The target is Group-specific protein from Exiguobacterium, possibly a single domain of it.

Target sequence: MKLYIASRFDHTLTVRWLRDELRLRGHDLTYDWTMNDRAEDPEALRNIGLSEFEAVQQADAFVLVLPAGKSSHVELGVALATNRPIYLCMPDATYFTGPLASTFYHIGRTTPCFGTKEEWLTQIIADRSPEEQLTS

Starting antibody Fv, numbered sequentially along each chain: VH: EVKLVESGGGLVQPGGSLRLSCATSGFTLSSAIMAWVRQPPGKALEWLAFIINGSKDSTTDYSASVKGRFTISRDNSQSILYLQMNTLRAEDSATYYCARVADFDEFYEYWGQGTLVTVSA VL: QVLMTQTPLSLPVSLGDQASISCRSSQSLEDDDGLNDLEWYLQKPGQSPKLLIYKASNRFSGVPDRFSGSGSGTDFTLKISRVEAEDLGVYYCFQGWYEPQTFGGGTKLEIK

The predicted pose of the binder on its target:
């Protein structure tokens, strides 16, 4: 399975953790923005934006690690419009039903995943690859 | 409760080696993002290394000051984080802390008490 | 590498005084959403650092409300409205936005 994982820059280590754990299980990313250099010039921004826009549309599933910024929510919009399965990863339900929540978290093929990064991963694997959730 | 306890510090000659240990409890080490940070006597804190993924393969990162000389690793079965320090220099003399990085916001939420390393001729 | 410059280096106070500590970064710590990725730590004598403030202005769990953080971009301030004995120690600002992560040089809060 190929995924796109969106979040803010200050979640870089958590996104890299998810990436590597998914890769250990035979999955991969359509694009890894955590490896980008910081870009400020228009040509670099355009190239990154085109890559991210295409990568969201090519993903088998879209993952949003909340809280996230404006660009990540644009990518959520792309995933909703292209009917991708969406996993909303957040520490607790206040990001899903509280004052920080977006109405767009409650439409499309969205699945909320609460708790730790390990709990998010377990939920995503259980939903996308049911045979992998059994580790006895 | 989360606990981090460093050990293995001491006196070492320039060019020598030392391995620091950080005993962890109260969380699953293999799932944690961990760091080493040092503080020379009377000076500011300096980040040294991250270990991000630890279930099988580890993603690691190092500051330029220690890259190639220091190695971060962990033994998940014993819940111990390590810092192997080779080719030690006088400027490596410091108190060494292990720390757990928060999953969100990427600050250091838990710190050990520190272990002192003195590199002297 | 992002330089974090703290002033003053030493801040002598009387108990009950207001204290103000400054941190300046060599590059903006503000993202395109207006979030400032700046932390404040306190290291009490003989102890490891403890987090006080994250994202420039948010108090960490258990931190008294006499601590407040403010600022944006390159200029940040930590204020203590009424200094208590337990507040003495060295205060560090920290940025994790740019690799490598960097700490400020520290501000020692001490009794006059």

Structures and outcomes here come from computation, so each ranking reflects a predicted interface and none reflects a measured affinity.

The first step, heavy-chain N53Y in CDR-H2, leaves predicted binding unchanged. In the parent, N53 rests against target D20 and hydrogen-bonds to target E21. Tyrosine gives up both contacts and bonds to target W17 through its backbone. Heavy-chain S55 picks up a backbone hydrogen bond to E21 and other contacts form with target P67 and F9, while heavy-chain D103 loses its bonds to target T14 and K117. Gains and losses appear to cancel, and N53 stays.

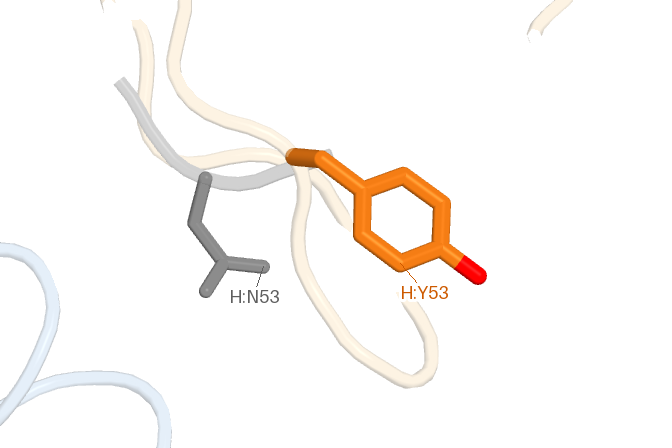
Heavy-chain N53Y with the old binder laid onto the new pose, old side chain gray and new one orange; target residues, blue in the close-ups, are too distant to be drawn here. Each close-up shows one of several predicted models, with close polar atoms joined by dashes; the text counts only contacts that most of the models share.

Heavy-chain T59I, also in CDR-H2, ranks far lower than the parent. The threonine hydrogen-bonds to D20 on a target helix, whereas isoleucine only grazes target R19 and D20. Nearby, heavy-chain N53 trades its contacts with target D20 and E21 for a backbone bond to W17, and heavy-chain S55 bonds to E21. Isoleucine keeps the branched shape of threonine but has no hydroxyl, so the likely cost is a polar partner for the D20 carboxylate. The substitution is discarded.

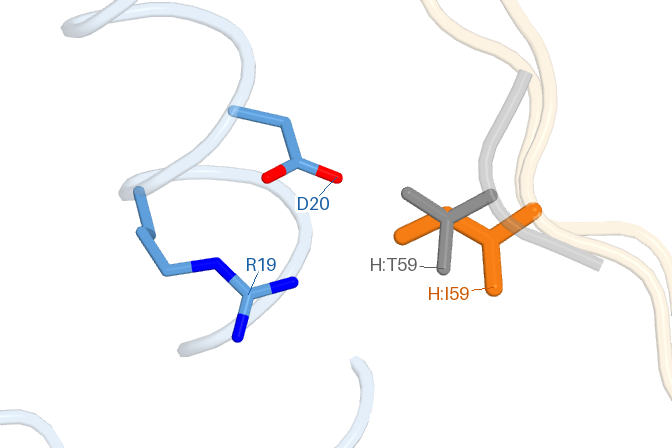
Heavy-chain T59I beside target R19 and D20.

With heavy-chain S31A in CDR-H1, the design ranks level with the parent. Serine hydrogen-bonds to target E118, and its backbone bonds to target W17 and K117. Alanine retains the backbone bond to K117 and still lies against E118, but the other bonds disappear. The hydroxyl thus seems dispensable, perhaps because water can satisfy the glutamate about as well. The parent keeps S31.

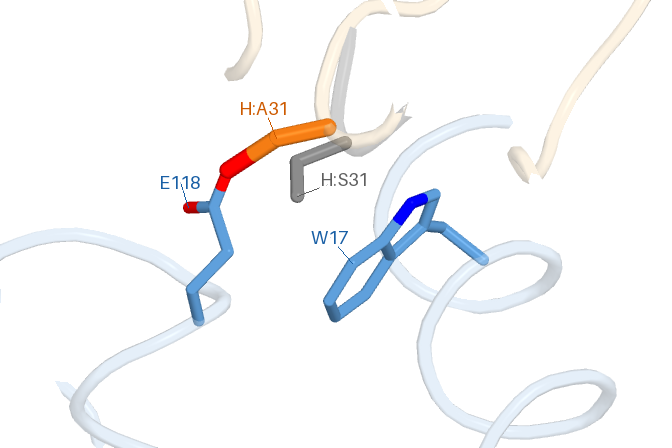
Heavy-chain S31A with target W17 and E118.

At the adjacent CDR-H1 position, heavy-chain S30M makes no difference to predicted binding. Neither serine nor the longer methionine holds a lasting contact with the target, so the added hydrophobic surface has no evident partner. Elsewhere, light-chain D37 no longer sits close to the like-charged target D10, without visible benefit. Methionine is not adopted.

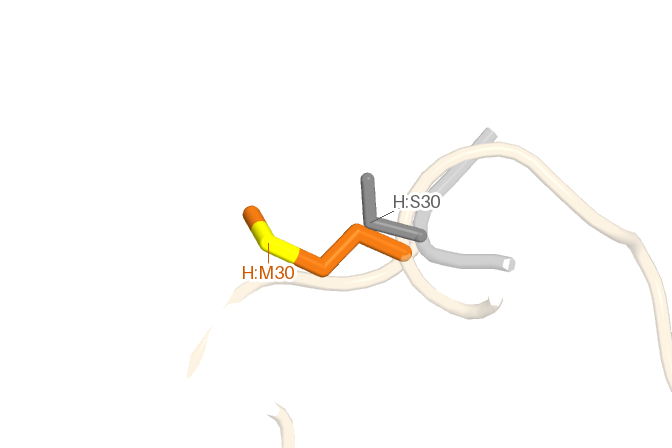
Heavy-chain S30M, with no target residue near enough to be drawn.

The next step, heavy-chain F104Y in CDR-H3, leaves the ranking where it is. Phenylalanine lies against target P91 and W120, and tyrosine preserves that arrangement. Its hydroxyl also reaches the backbone of target G115, while its own backbone bonds to target H11. The shared aromatic ring probably supplies what matters, and the new bonds may only repay the cost of taking polar groups out of water. F104 is retained.

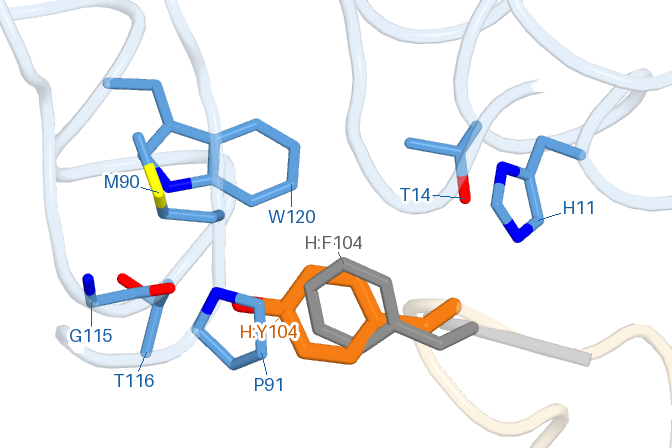
Heavy-chain F104Y among target H11, T14, M90, P91, G115, T116 and W120.

Predicted binding is also unchanged by heavy-chain S55N in CDR-H2. Serine just brushes target L24, and the larger asparagine settles against it. A polar amide is a modest partner for a leucine side chain, which may be why the closer contact brings no advantage. The parent stays as it is.

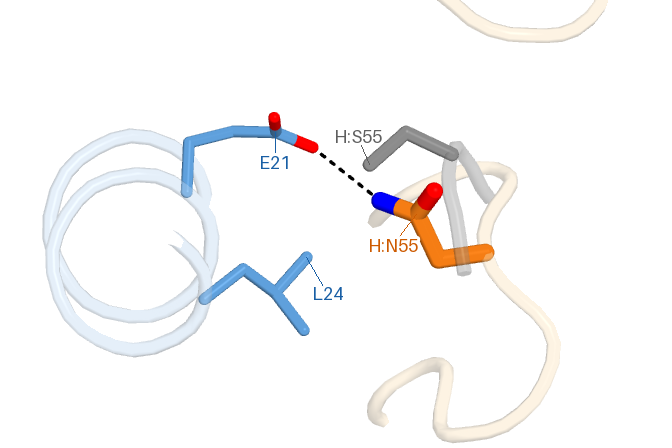
Heavy-chain S55N near target E21 and L24.

Heavy-chain S30Q ranks alongside the parent and is not carried forward. Like serine and methionine at this CDR-H1 position, glutamine forms no persistent contact with the target. Heavy-chain N53 and S55 nevertheless rearrange as they do with T59I, with N53 leaving target D20 and E21 and backbone bonds forming to W17 and E21. Since that shift carries no penalty here, it is unlikely by itself to explain the drop seen with T59I.

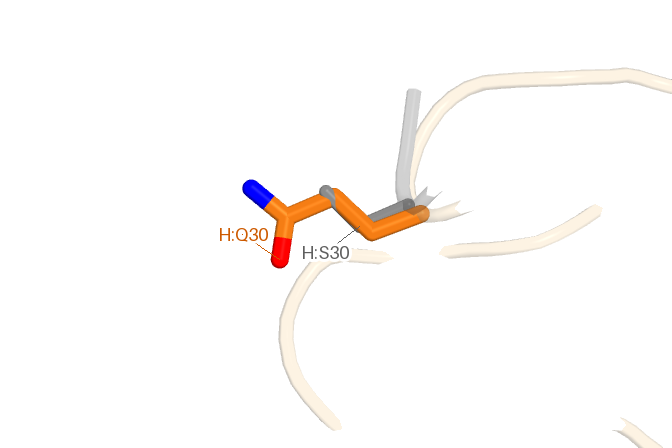
Heavy-chain S30Q, with no target residue within drawing range.

In CDR-L1, light-chain D33Q reduces predicted binding. Aspartate sits against target G69 and K70 and hydrogen-bonds to the K70 backbone. Glutamine keeps the contact but loses the bond, suggesting that the short carboxylate is better placed to accept it. Target R8 also changes salt-bridge partner, from heavy-chain D105 to light-chain D31. Added contacts from light-chain D32 to target K70 and from light-chain W97 to target D10 do not compensate, and D33 remains.

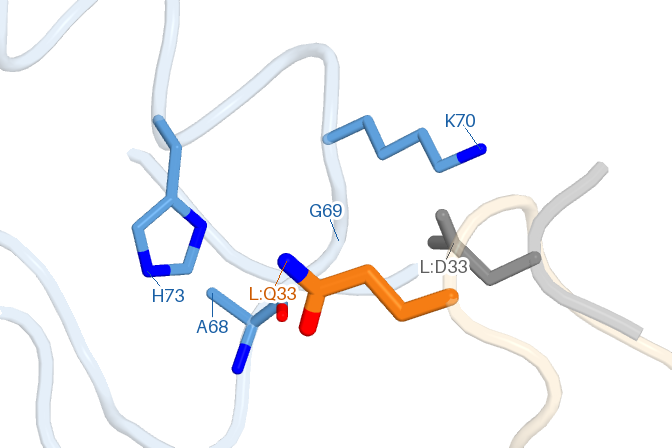
Light-chain D33Q with target A68, G69, K70 and H73.

Light-chain D37H, further along CDR-L1, ranks lower than the parent. The aspartate lies near target D10, an apparently unfavorable pairing of negative charges. Histidine replaces this with a hydrogen bond and close contact to D10, which light-chain W97 now touches too, and the CDR-H2 rearrangement seen with S30Q recurs. These contacts do not explain the decline, but they show that relieving a like-charge pair need not improve a design. The substitution is dropped.

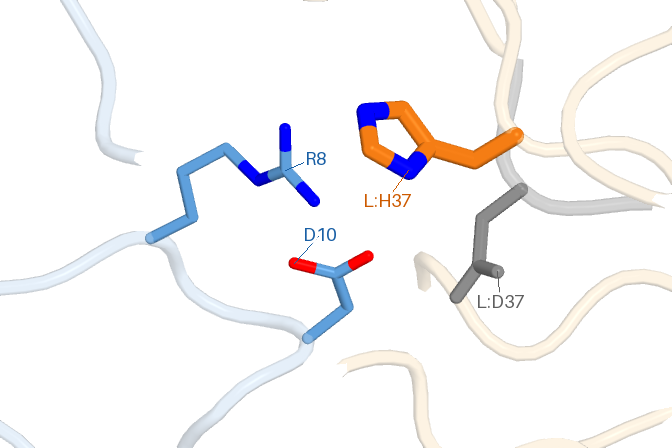
Light-chain D37H beside target R8 and D10.

For light-chain D32S in CDR-L1, predicted binding holds steady. The parent's aspartate bonds to target K70 through its backbone, while serine makes only glancing contact with that residue. The salt bridge between heavy-chain D105 and target R8 is lost as well. Neither interaction appears essential in this setting, which also weakens the case for blaming the D33Q result on D105. The parent is kept.

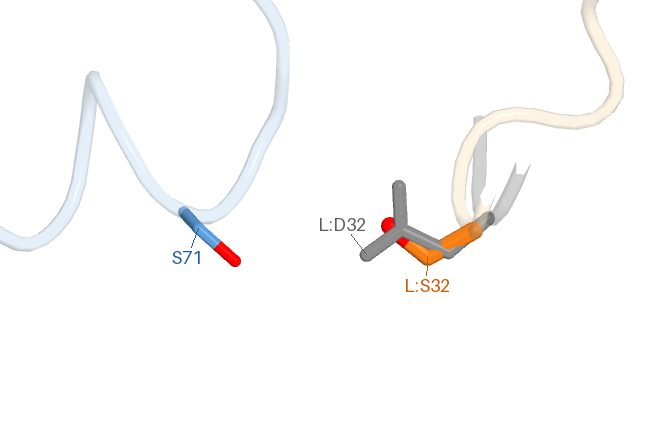
Light-chain D32S near target S71.

Light-chain W97F in CDR-L3 improves predicted binding. Tryptophan lies against target F9 and makes a backbone hydrogen bond to target R38. Phenylalanine keeps the aromatic contact with F9 and now packs against R38 as well, while heavy-chain N53 loses its packing with target D20. The smaller ring plausibly fits better between the two target loop residues, where it can meet both an aromatic ring and an arginine side chain. This design becomes the parent.

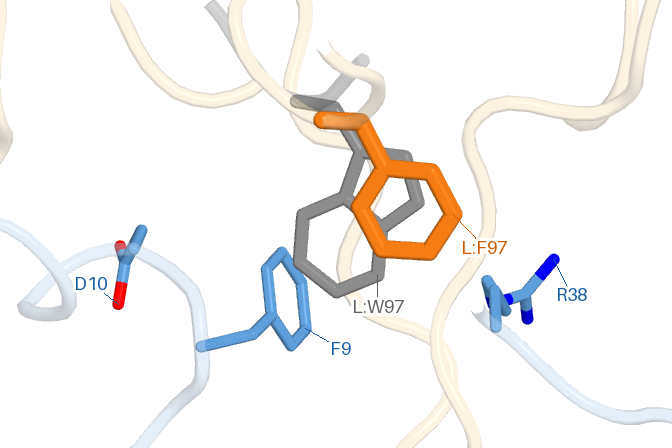
Light-chain W97F with target F9, D10 and R38.

On that background, light-chain D32E ranks higher. In the new parent, D32 touches target K70, bonds to it through its own backbone, and hydrogen-bonds to target S71. Glutamate preserves all of this, lies against S71, and adds side-chain hydrogen bonds to the backbones of K70 and S71. These residues begin a helix, where free backbone NH groups commonly welcome a carboxylate. The extra methylene probably provides reach that both aspartate and serine lack, although serine was tested in the earlier parent. E32 is carried forward with F97.

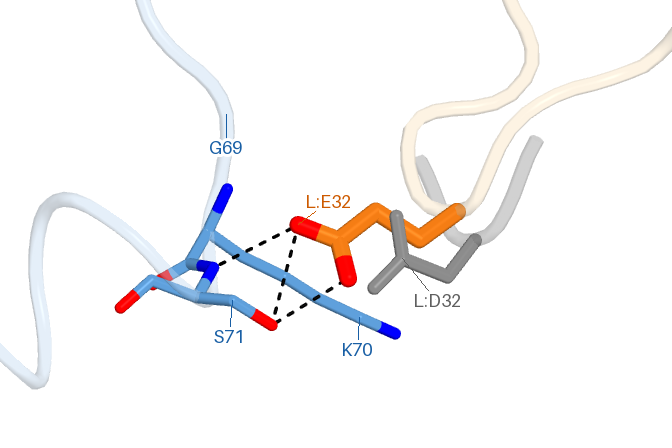
Light-chain D32E beside target G69, K70 and S71.

Heavy-chain N53S produces no shift in rank. In the current parent, this CDR-H2 asparagine again rests against target D20, and serine does the same. Heavy-chain S55 gains hydrogen bonds to target E21, and heavy-chain T59 moves into closer contact with D20, without net benefit. Together with the earlier tyrosine result, this suggests that position 53 tolerates side chains of quite different sizes. N53 is left in place.

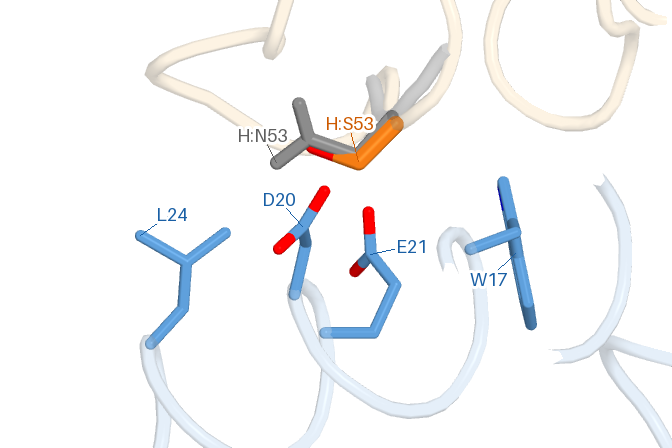
Heavy-chain N53S with target W17, D20, E21 and L24.

Predicted binding stays the same with heavy-chain F50Y in CDR-H2. Both rings lie against target L13, and the tyrosine hydroxyl adds a hydrogen bond to target R16. Heavy-chain S31 and N53 gain contacts with target W17, and the heavy-chain S55 backbone bonds to target E21. As with F104Y, the ring seems to do the useful work, and an extra hydroxyl offers no clear return. The parent retains F50.

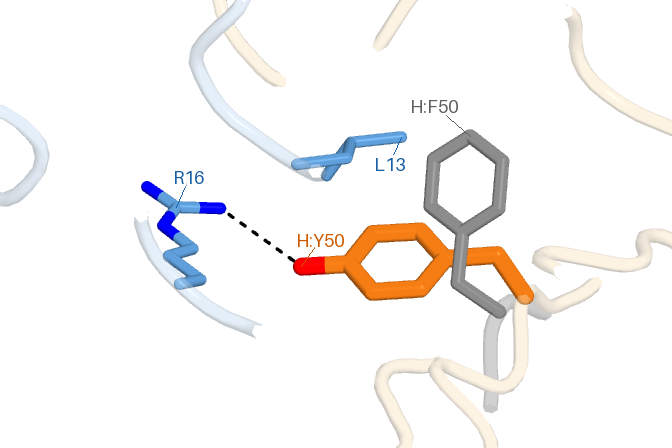
Heavy-chain F50Y with target L13 and R16.

Heavy-chain I33G in CDR-H1 sharply reduces predicted binding. In the parent, isoleucine nestles against target L13, W17 and K117, whereas glycine has no sustained contact. Heavy-chain V101 now touches L13, but heavy-chain S31, D103 and F104 lose their packing with target E118, K117 and P91, respectively. Removing the side chain probably leaves a gap in a hydrophobic cluster and may loosen the loops around it. The substitution is discarded.

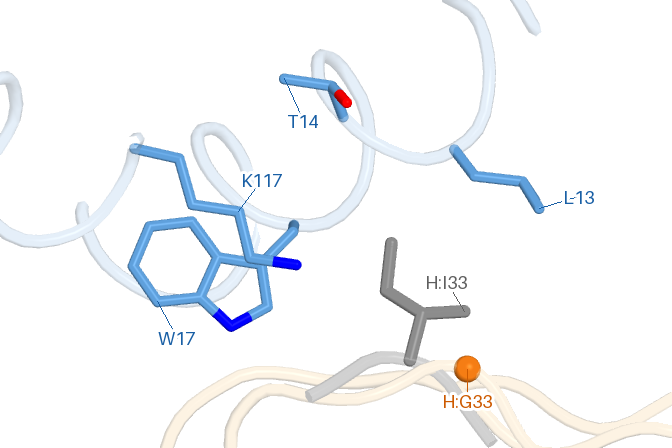
Heavy-chain I33G with target L13, T14, W17 and K117.

The best design overall carries light-chain W97F and D32E on an unaltered heavy chain. It ranks far higher than the starting design, and its interface is predicted with confidence.

Final sequence: VH: EVKLVESGGGLVQPGGSLRLSCATSGFTLSSAIMAWVRQPPGKALEWLAFIINGSKDSTTDYSASVKGRFTISRDNSQSILYLQMNTLRAEDSATYYCARVADFDEFYEYWGQGTLVTVSA VL: QVLMTQTPLSLPVSLGDQASISCRSSQSLEDEDGLNDLEWYLQKPGQSPKLLIYKASNRFSGVPDRFSGSGSGTDFTLKISRVEAEDLGVYYCFQGFYEPQTFGGGTKLEIK

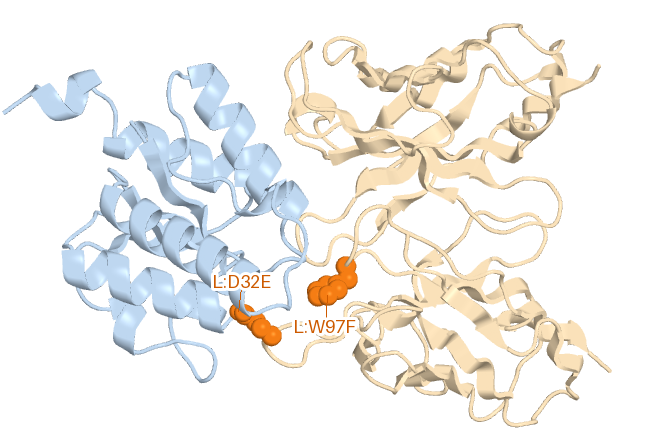
The final complex, with the target pale blue, the binder pale orange and the side chains that differ from the start as orange spheres.

Against this target, the predictions favor hydrophobic cover for the helical surface around L13 and W17, flanked by well-placed polar groups. Heavy-chain I33 appears central, with heavy-chain F50 and I52 beside it, and heavy-chain T59 supplies a hydroxyl for target D20. Either phenylalanine or tyrosine serves at heavy-chain 50, and at heavy-chain 104 against target P91 and W120. In the light chain, phenylalanine is preferred to tryptophan at 97, against target F9 and R38. The backbone around target K70 and S71 favors carboxylates of the appropriate length: glutamate at light-chain 32 and aspartate at 33.

The modelled interface also pairs heavy-chain D103 and D105 with target K117 and R8, and light-chain K55 and E99 with target D10 and R16, while heavy-chain E106 bonds to the backbone of target T12 and L13. None of these binder residues is substituted, so their individual importance is untested. The substitutions tried at heavy-chain 30, 31, 53 and 55 make little difference. The predictions argue against stripping the side chain from heavy-chain 33, replacing the hydroxyl at heavy-chain 59 with a nonpolar group, or placing glutamine at light-chain 33 or histidine at light-chain 37.